# Shaping a nanobody against a bacterial DUF2188 protein

The surface covered by this nanobody lay across several strands and adjoining loops of a bacterial DUF2188 family protein. The strands presented aromatic and basic side chains, while one loop brought together a glutamate, a histidine, a lysine and an isoleucine.

Target sequence: MANSNNYWTHQRPDGTWATKREGGTNASSVSPTQAEEWERNKELARESGGEAFLTNREHKIRERNTYGNDPRKTKG

Starting nanobody: QVQLVESGGGVVQPGRSLRLSCAASGSTSGIASMGWYRQAPGKQRELVASILIVVDETNYADSVKGRFTISRDNSKNTMYLQMNSLKPEDTAVYYCYAVDKKAGYYDPNNKYQYWGQGTQVTVSS

A model of the two together, with the target as the first chain:
């Protein structure tokens, strides 16, 4: 998907953690710890309606949270 | 399913270069990352280099930084490892791997991680 609402958290070589939007060029957020950065990623993905992915330094996926269309928007 | 086929291994003298290729085929649209591991006799398999394709981020083992470069040709679903200034300690079987986004769902049997069969690199004087 060329225009993605997905965000990926990965560890930098200096030990800090960064989140980038899929297809983006600059980090959307950087934090000293995995836990802080993962919370930031989930917030960004929730706002975009996409998915949050957490990877380790080998780029394997550790966590995935999906934020998409809410079918309950049609009220009764 | 994804199939990975490595090529480009061989026997070379120290100081020379080799370029490894890993061609991915099958259901490749969901691949999020790819990379190279190596295993020398009597040693544990170790990460050499990886690329998080979805955000174009790379990582390298300290032992290969400045000498090896990982790259990818998106149009061919092929990943490369350019290995310059090869040393005898780089001698190993090199394995390509790939991870599908579906691995983000519970995947205890690693069914969305894929491995090639390996290609031998031998650096000898």

Structures and outcomes alike were computed predictions, not measurements. Numbering runs sequentially along each chain, without an antibody numbering scheme.

In the starting model, the binder's CDR2 lay against target W8, H10, K20 and H59, with CDR1 also touching W8 and H59. Framework residues Y37 and L47 met target E58, and CDR3 reached from K60 and I61 across to E22 and R64. Each mutant was made from, and compared with, the best design so far, called the reference. Edited positions always belong to the binder.

## The H59 loop and its flanks

With S33->H + Y105->R, engagement with the target was predicted to be severely impaired. S33 in CDR1 had touched target H59 and hydrogen bonded to its backbone, while Y105 in CDR3 had rested against target R64. The mutant could not be placed reliably. Histidine may have crowded the serine's site, and arginine may have been repelled by R64, but the two effects could not be separated.

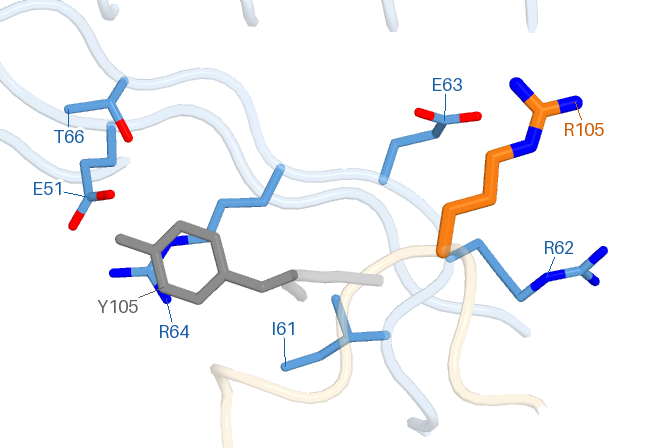
Y105->R near target I61, R62, E63 and R64, with the mutant laid onto the earlier pose; the old side chain is gray, the new one orange and target residues blue. In every panel, a dashed line is a polar contact in that particular model; only those that persist from model to model count as bonds in the text.

In silico, S50->G + Q113->A lowered the predicted affinity. Glycine removed the CDR2 hydroxyl that had hydrogen bonded to target H59, and alanine gave up the CDR3 contact with target K60. Binder N59 moved against the histidine, but S33 lost its packing there and V99 lost target I61. Shortening both side chains apparently left this loop less well held.

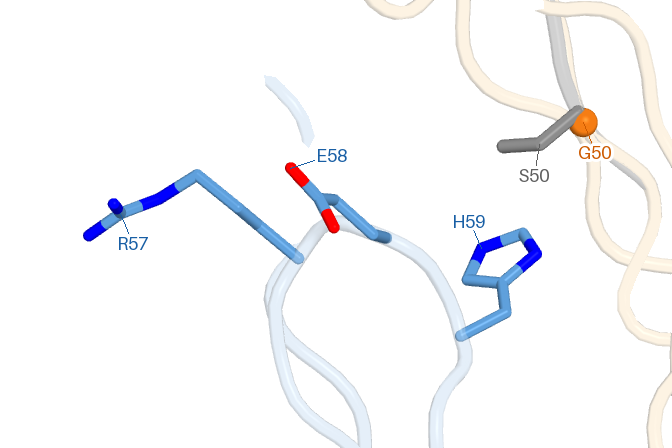
S50->G beside target R57, E58 and H59.

Against the reference, L52->I lost on predicted affinity. This CDR2 leucine sat among target W8, H10, T55 and H59, with a backbone hydrogen bond to H59. Isoleucine kept all of these, and neighbouring residues even gained contacts, so the contacts did not explain the loss. Branching closer to the backbone may have fitted the site less comfortably.

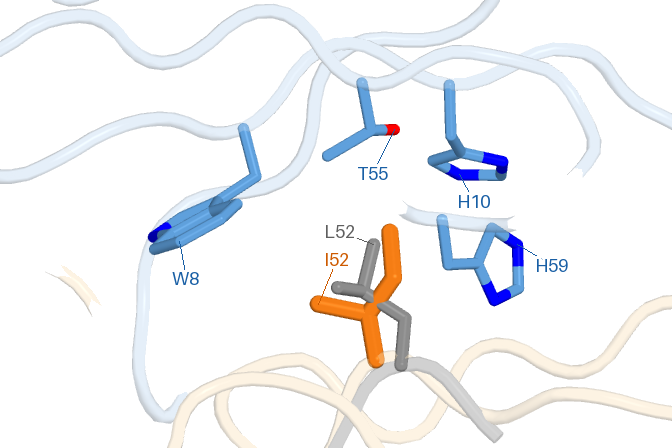
L52->I among target W8, H10, T55 and H59.

Relative to the reference, A103->I was predicted to bind worse. The CDR3 alanine had only grazed target I61, whereas isoleucine made a full hydrophobic contact. That gain left the result unexplained, although a bulkier residue might have strained the loop.

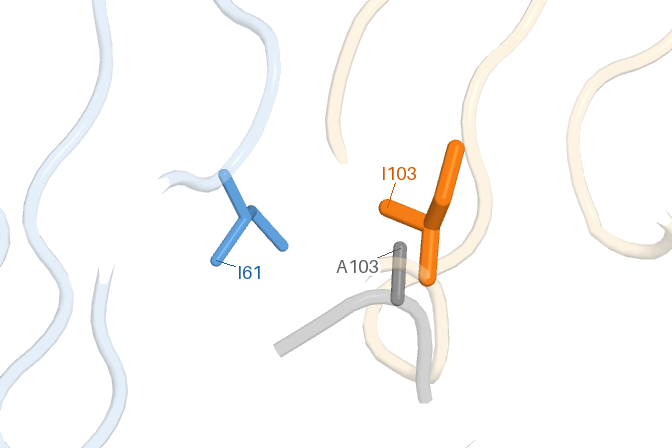
A103->I next to target I61.

The edits L52->S + Y97->A were predicted to weaken binding. Serine at 52 still touched target H59 but lost W8, H10, T55 and the backbone hydrogen bond. In CDR3, alanine gave up the tyrosine's contact with target K60 and its hydrogen bond to the E58 backbone. Binder V54 also lost its backbone bond to target G23, and binder E57 its salt bridge to K20, suggesting that CDR2 had loosened more widely.

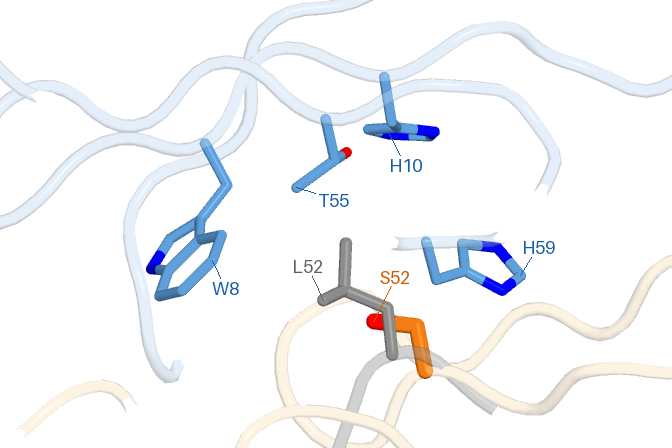
L52->S with target W8, H10, T55 and H59.

When the binder took on S50->E + I51->V, its modelled engagement fell sharply, and no dependable arrangement of the complex emerged. In CDR2, S50 had hydrogen bonded to target H59, which I51 only brushed. A long, acidic side chain close to target E58 was the more plausible culprit, though the valine was not tested alone.

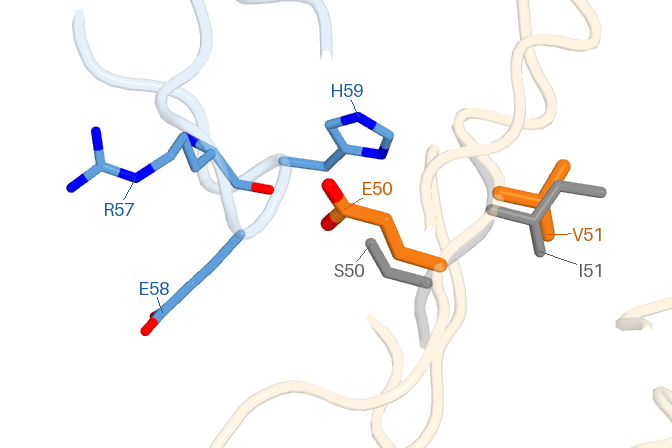
S50->E + I51->V near target R57, E58 and H59.

In silico, V99->T left the expected affinity about the same, and the reference was kept. Threonine has much the shape of valine, with a hydroxyl in place of one methyl group. This CDR3 residue's contact with target I61 faded, and binder K101 lost its backbone hydrogen bond to target R64. Neither interaction seemed essential.

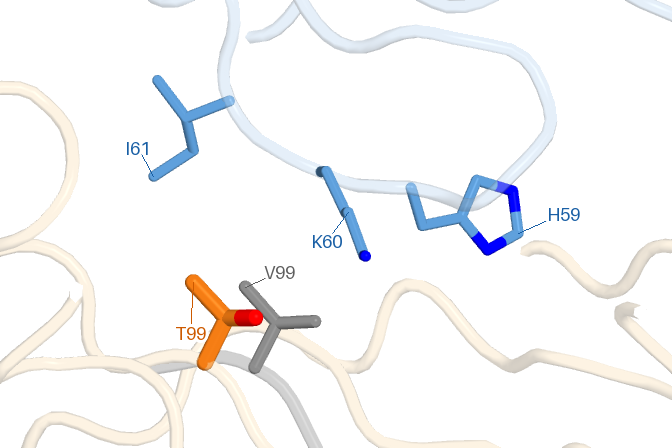
V99->T beside target H59, K60 and I61.

## The face around W8 and H10

Against the reference, L52->F + K101->R lost heavily on predicted affinity. K101 in CDR3 had lain along target W8 and F53 and formed a salt bridge with E22. The mutant's position on the target was too uncertain to interpret. Arginine preserved the charge, whereas phenylalanine brought a rigid ring into the leucine's closely surrounded site, making it the likelier source of trouble.

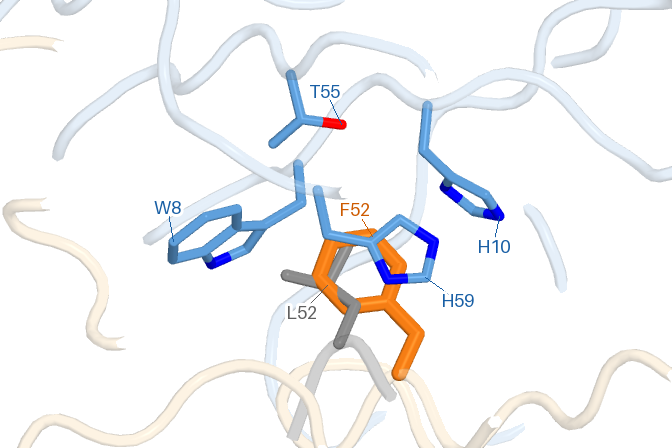
L52->F among target W8, H10, T55 and H59.

Relative to the reference, S33->L + V54->Y was expected to bind far worse, with no trustworthy binding geometry. Leucine removed the hydroxyl from beside target H59. Tyrosine replaced a compact CDR2 valine that had touched target W8 and E22 and made a backbone hydrogen bond to G23. Either enlargement could have kept the surfaces from closing together.

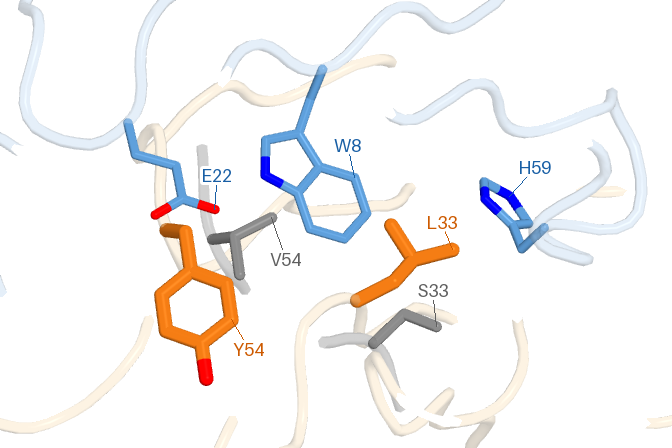
S33->L + V54->Y near target W8, E22 and H59.

The edit L52->Y was predicted to weaken binding drastically, and the complex again could not be modelled with confidence. Here the result belonged to a single position. The space bounded by target W8, H10, T55 and H59 appeared too tight for an aromatic ring, which also fitted the earlier phenylalanine result.

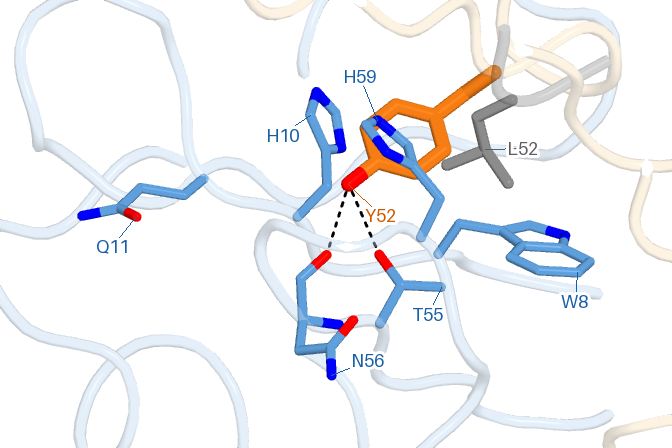
L52->Y with target W8, H10, Q11, T55, N56 and H59.

With V55->I + K101->R, engagement was predicted to be enhanced, and this mutant became the reference. In CDR2, isoleucine retained the valine's contacts with target W8 and K20, including the backbone hydrogen bond, and extended to H10. Arginine kept W8 and the E22 salt bridge but lost F53 and the backbone bond to R64. Binder L52, E57 and V99 lost packing against target H10, K20 and I61, respectively. Fuller coverage by isoleucine or a better-placed positive charge may have outweighed these losses, though neither edit could be credited alone.

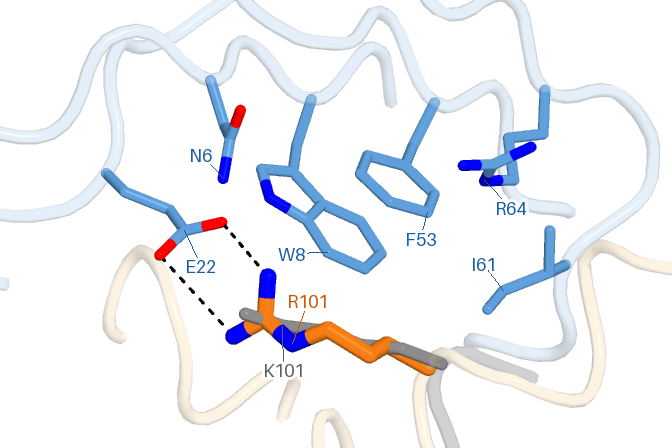
K101->R among target N6, W8, E22, F53, I61 and R64.

In silico, I51->G + E57->D lowered the computed affinity. Position 51 remained at the fringe of target H59. The shorter acid at CDR2 position 57 no longer formed the salt bridge with target K20, and instead hydrogen bonded to H10 and H59. This may have been a poor exchange, although glycine could also have made CDR2 too flexible.

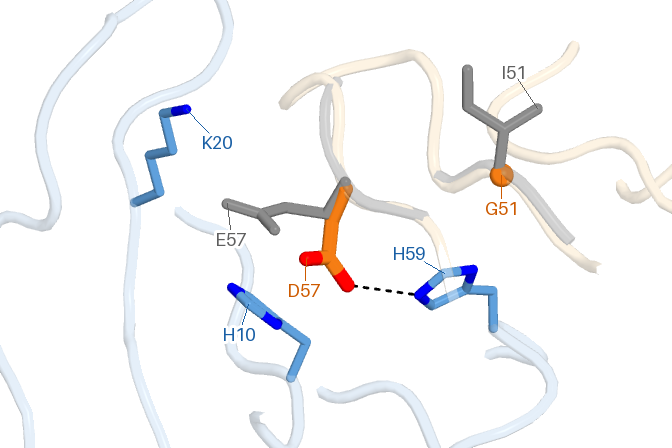
I51->G + E57->D near target H10, K20 and H59.

Against the reference, A32->R + G104->S lost on predicted affinity. The new CDR1 arginine touched target W8 as alanine had, and the CDR3 serine made little contact. Binder Y105 gained interactions with target K60, I61 and R62, but R101 lost both W8 and its salt bridge to E22. A second arginine near W8 may have displaced the first, or replacing glycine may have reshaped CDR3.

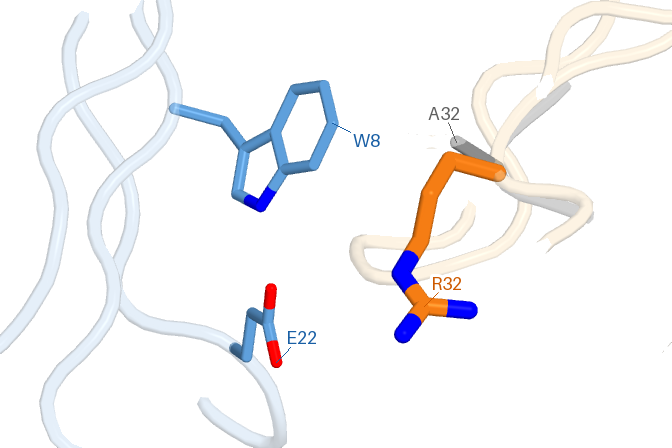
A32->R near target W8 and E22.

Relative to the reference, I51->A was predicted to bind about the same and was not carried forward. Both side chains merely skimmed target H59, and binder V99 regained its contact with target I61. A large side chain at 51 therefore seemed unnecessary, which cast more suspicion on E57->D in the earlier pair without clearing glycine.

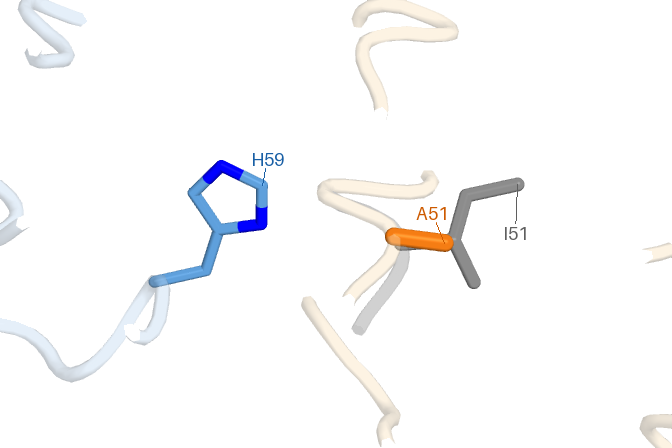
I51->A beside target H59.

## The K60 and I61 edge and the CDR2 margin

The edit V99->Q was predicted to strengthen binding and was adopted into the reference. The valine had been only lightly touching target K60. Glutamine lay against target I61 and hydrogen bonded to its backbone, while binder Y97 lost its bond to the E58 backbone. Because threonine had brought no gain here, polarity alone seemed insufficient; the longer amide side chain probably supplied the necessary reach.

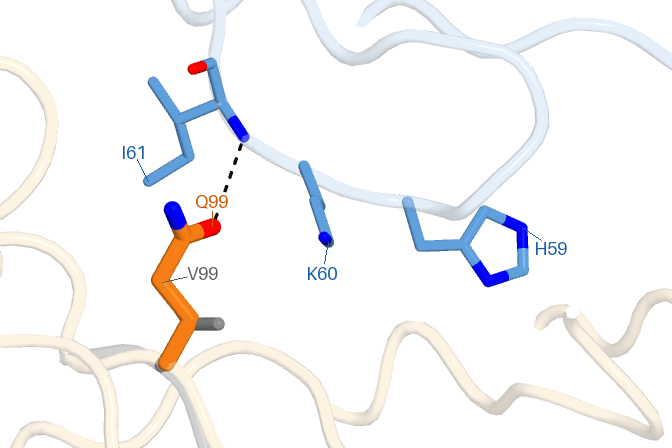
V99->Q beside target H59, K60 and I61.

When the binder took on E57->M + D100->R, its modelled engagement was greatly impaired. Methionine still touched target H10 but could not form the salt bridge with K20. CDR3 position 100 stayed marginal to target I61, yet its charge was reversed. Together the edits made the binder more positive opposite a site rich in basic residues, a plausible reason for so large a loss.

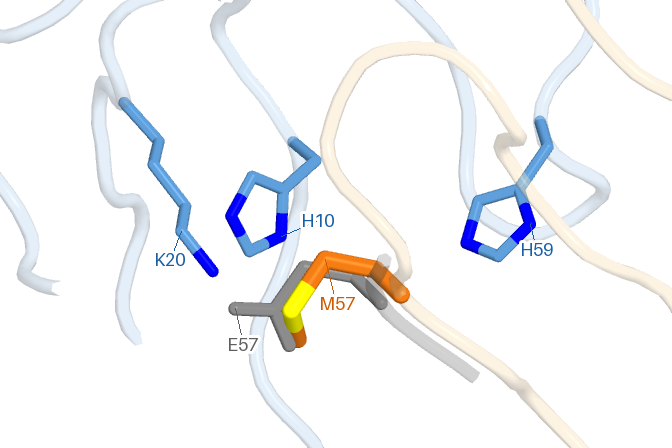
E57->M near target H10, K20 and H59.

In silico, I51->R + L52->F lowered the predicted affinity steeply and left the binder without a well-defined placement. Arginine introduced bulk and charge at a position that had scarcely met target H59. Phenylalanine again replaced the leucine against target W8, T55 and H59. The result agreed with the other aromatic edits at 52, although arginine may have contributed.

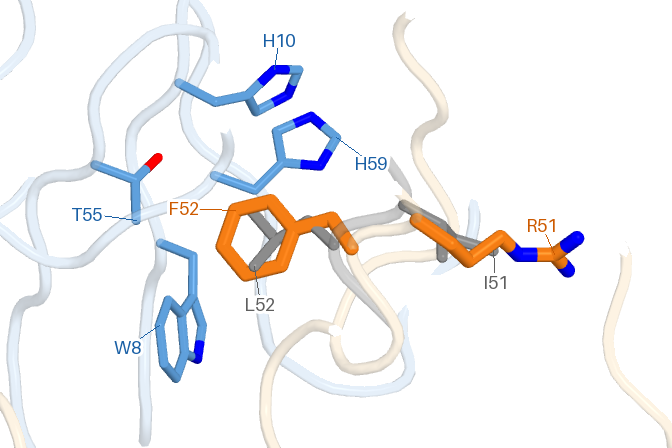
I51->R + L52->F near target W8, H10, T55 and H59.

Against the reference, Y97->D + Q113->L won on predicted affinity and took its place. Both CDR3 edits converged on target K60. Aspartate turned the tyrosine's packing contact into a salt bridge, and leucine lay against the lysine where glutamine had by then lost steady contact. Lysine has a charged tip on a hydrocarbon stem, so an acid and a hydrophobe plausibly suited it together. Their separate contributions were unknown.

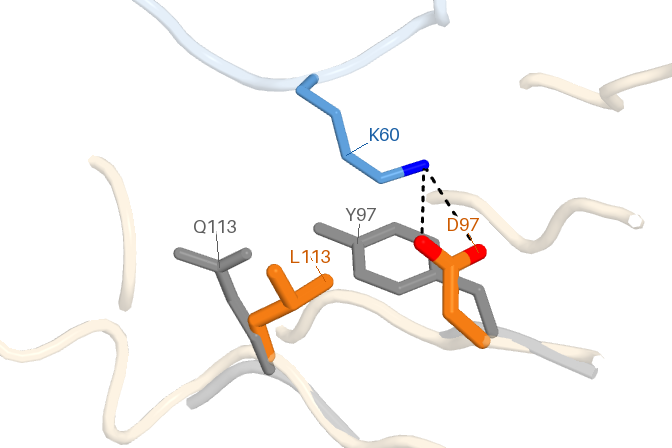
Y97->D + Q113->L around target K60.

Relative to the reference, G104->D was expected to bind about the same and was not retained. The CDR3 glycine had brushed target I61 and R64, while aspartate found no lasting partner. Binder A103 gained a backbone hydrogen bond to target R64, Y105 met R62, and Y106 hydrogen bonded to E63. The loop apparently rearranged without net benefit.

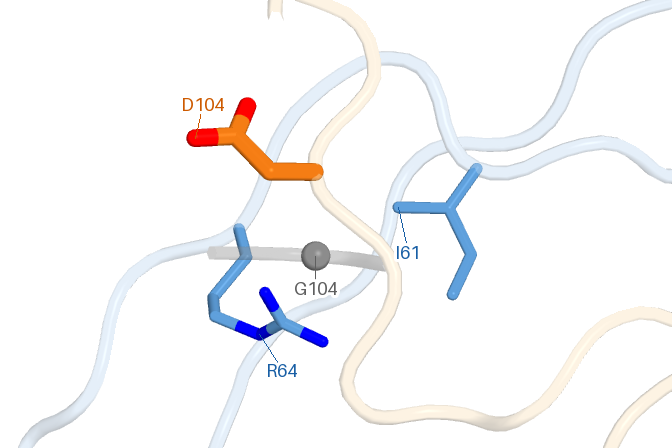
G104->D near target I61 and R64.

## The assembled interface

The best design carried V55->I + Y97->D + V99->Q + K101->R + Q113->L. It was predicted to bind far better than the starting nanobody, and its interface was modelled with confidence.

Final nanobody: QVQLVESGGGVVQPGRSLRLSCAASGSTSGIASMGWYRQAPGKQRELVASILIVIDETNYADSVKGRFTISRDNSKNTMYLQMNSLKPEDTAVYYCDAQDRKAGYYDPNNKYLYWGQGTQVTVSS

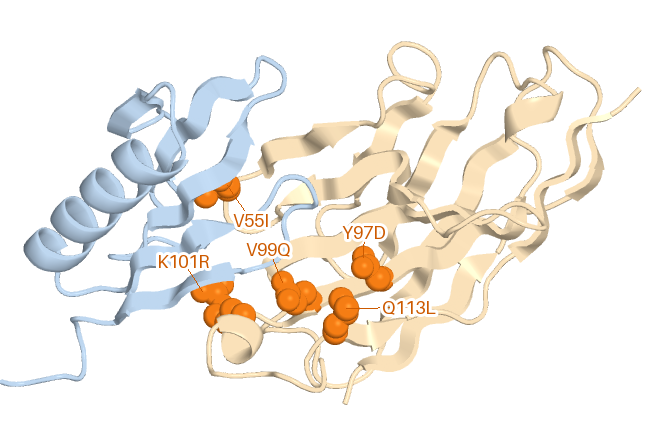
The whole final complex, with the target pale blue, the binder pale orange and side chains that differ from the start as orange spheres.

Around target H59, the predictions favored small hydroxyl side chains at binder positions 33 and 50 and leucine at 52, which also met W8 and T55. On the W8 face, they favored compact A32 and V54, with isoleucine at 55 spanning target W8, H10 and K20. Framework Y37 and L47 held target E58 in the final model but were never varied.

The favored charges each had a partner: binder E57 with target K20, R101 with target E22, and D97 with target K60. Leucine at 113 added a hydrophobic contact to that last lysine, and glutamine at 99 reached the target I61 backbone. Position 51 tolerated alanine, and position 104 aspartate, without predicted gain.

The predictions disfavored replacing L52, above all with an aromatic residue, and enlarging A103 to isoleucine. With less certainty, because the edits came in pairs, they also disfavored replacing S33 or S50, shortening or neutralizing E57, and adding positive charge without an acidic partner on the target.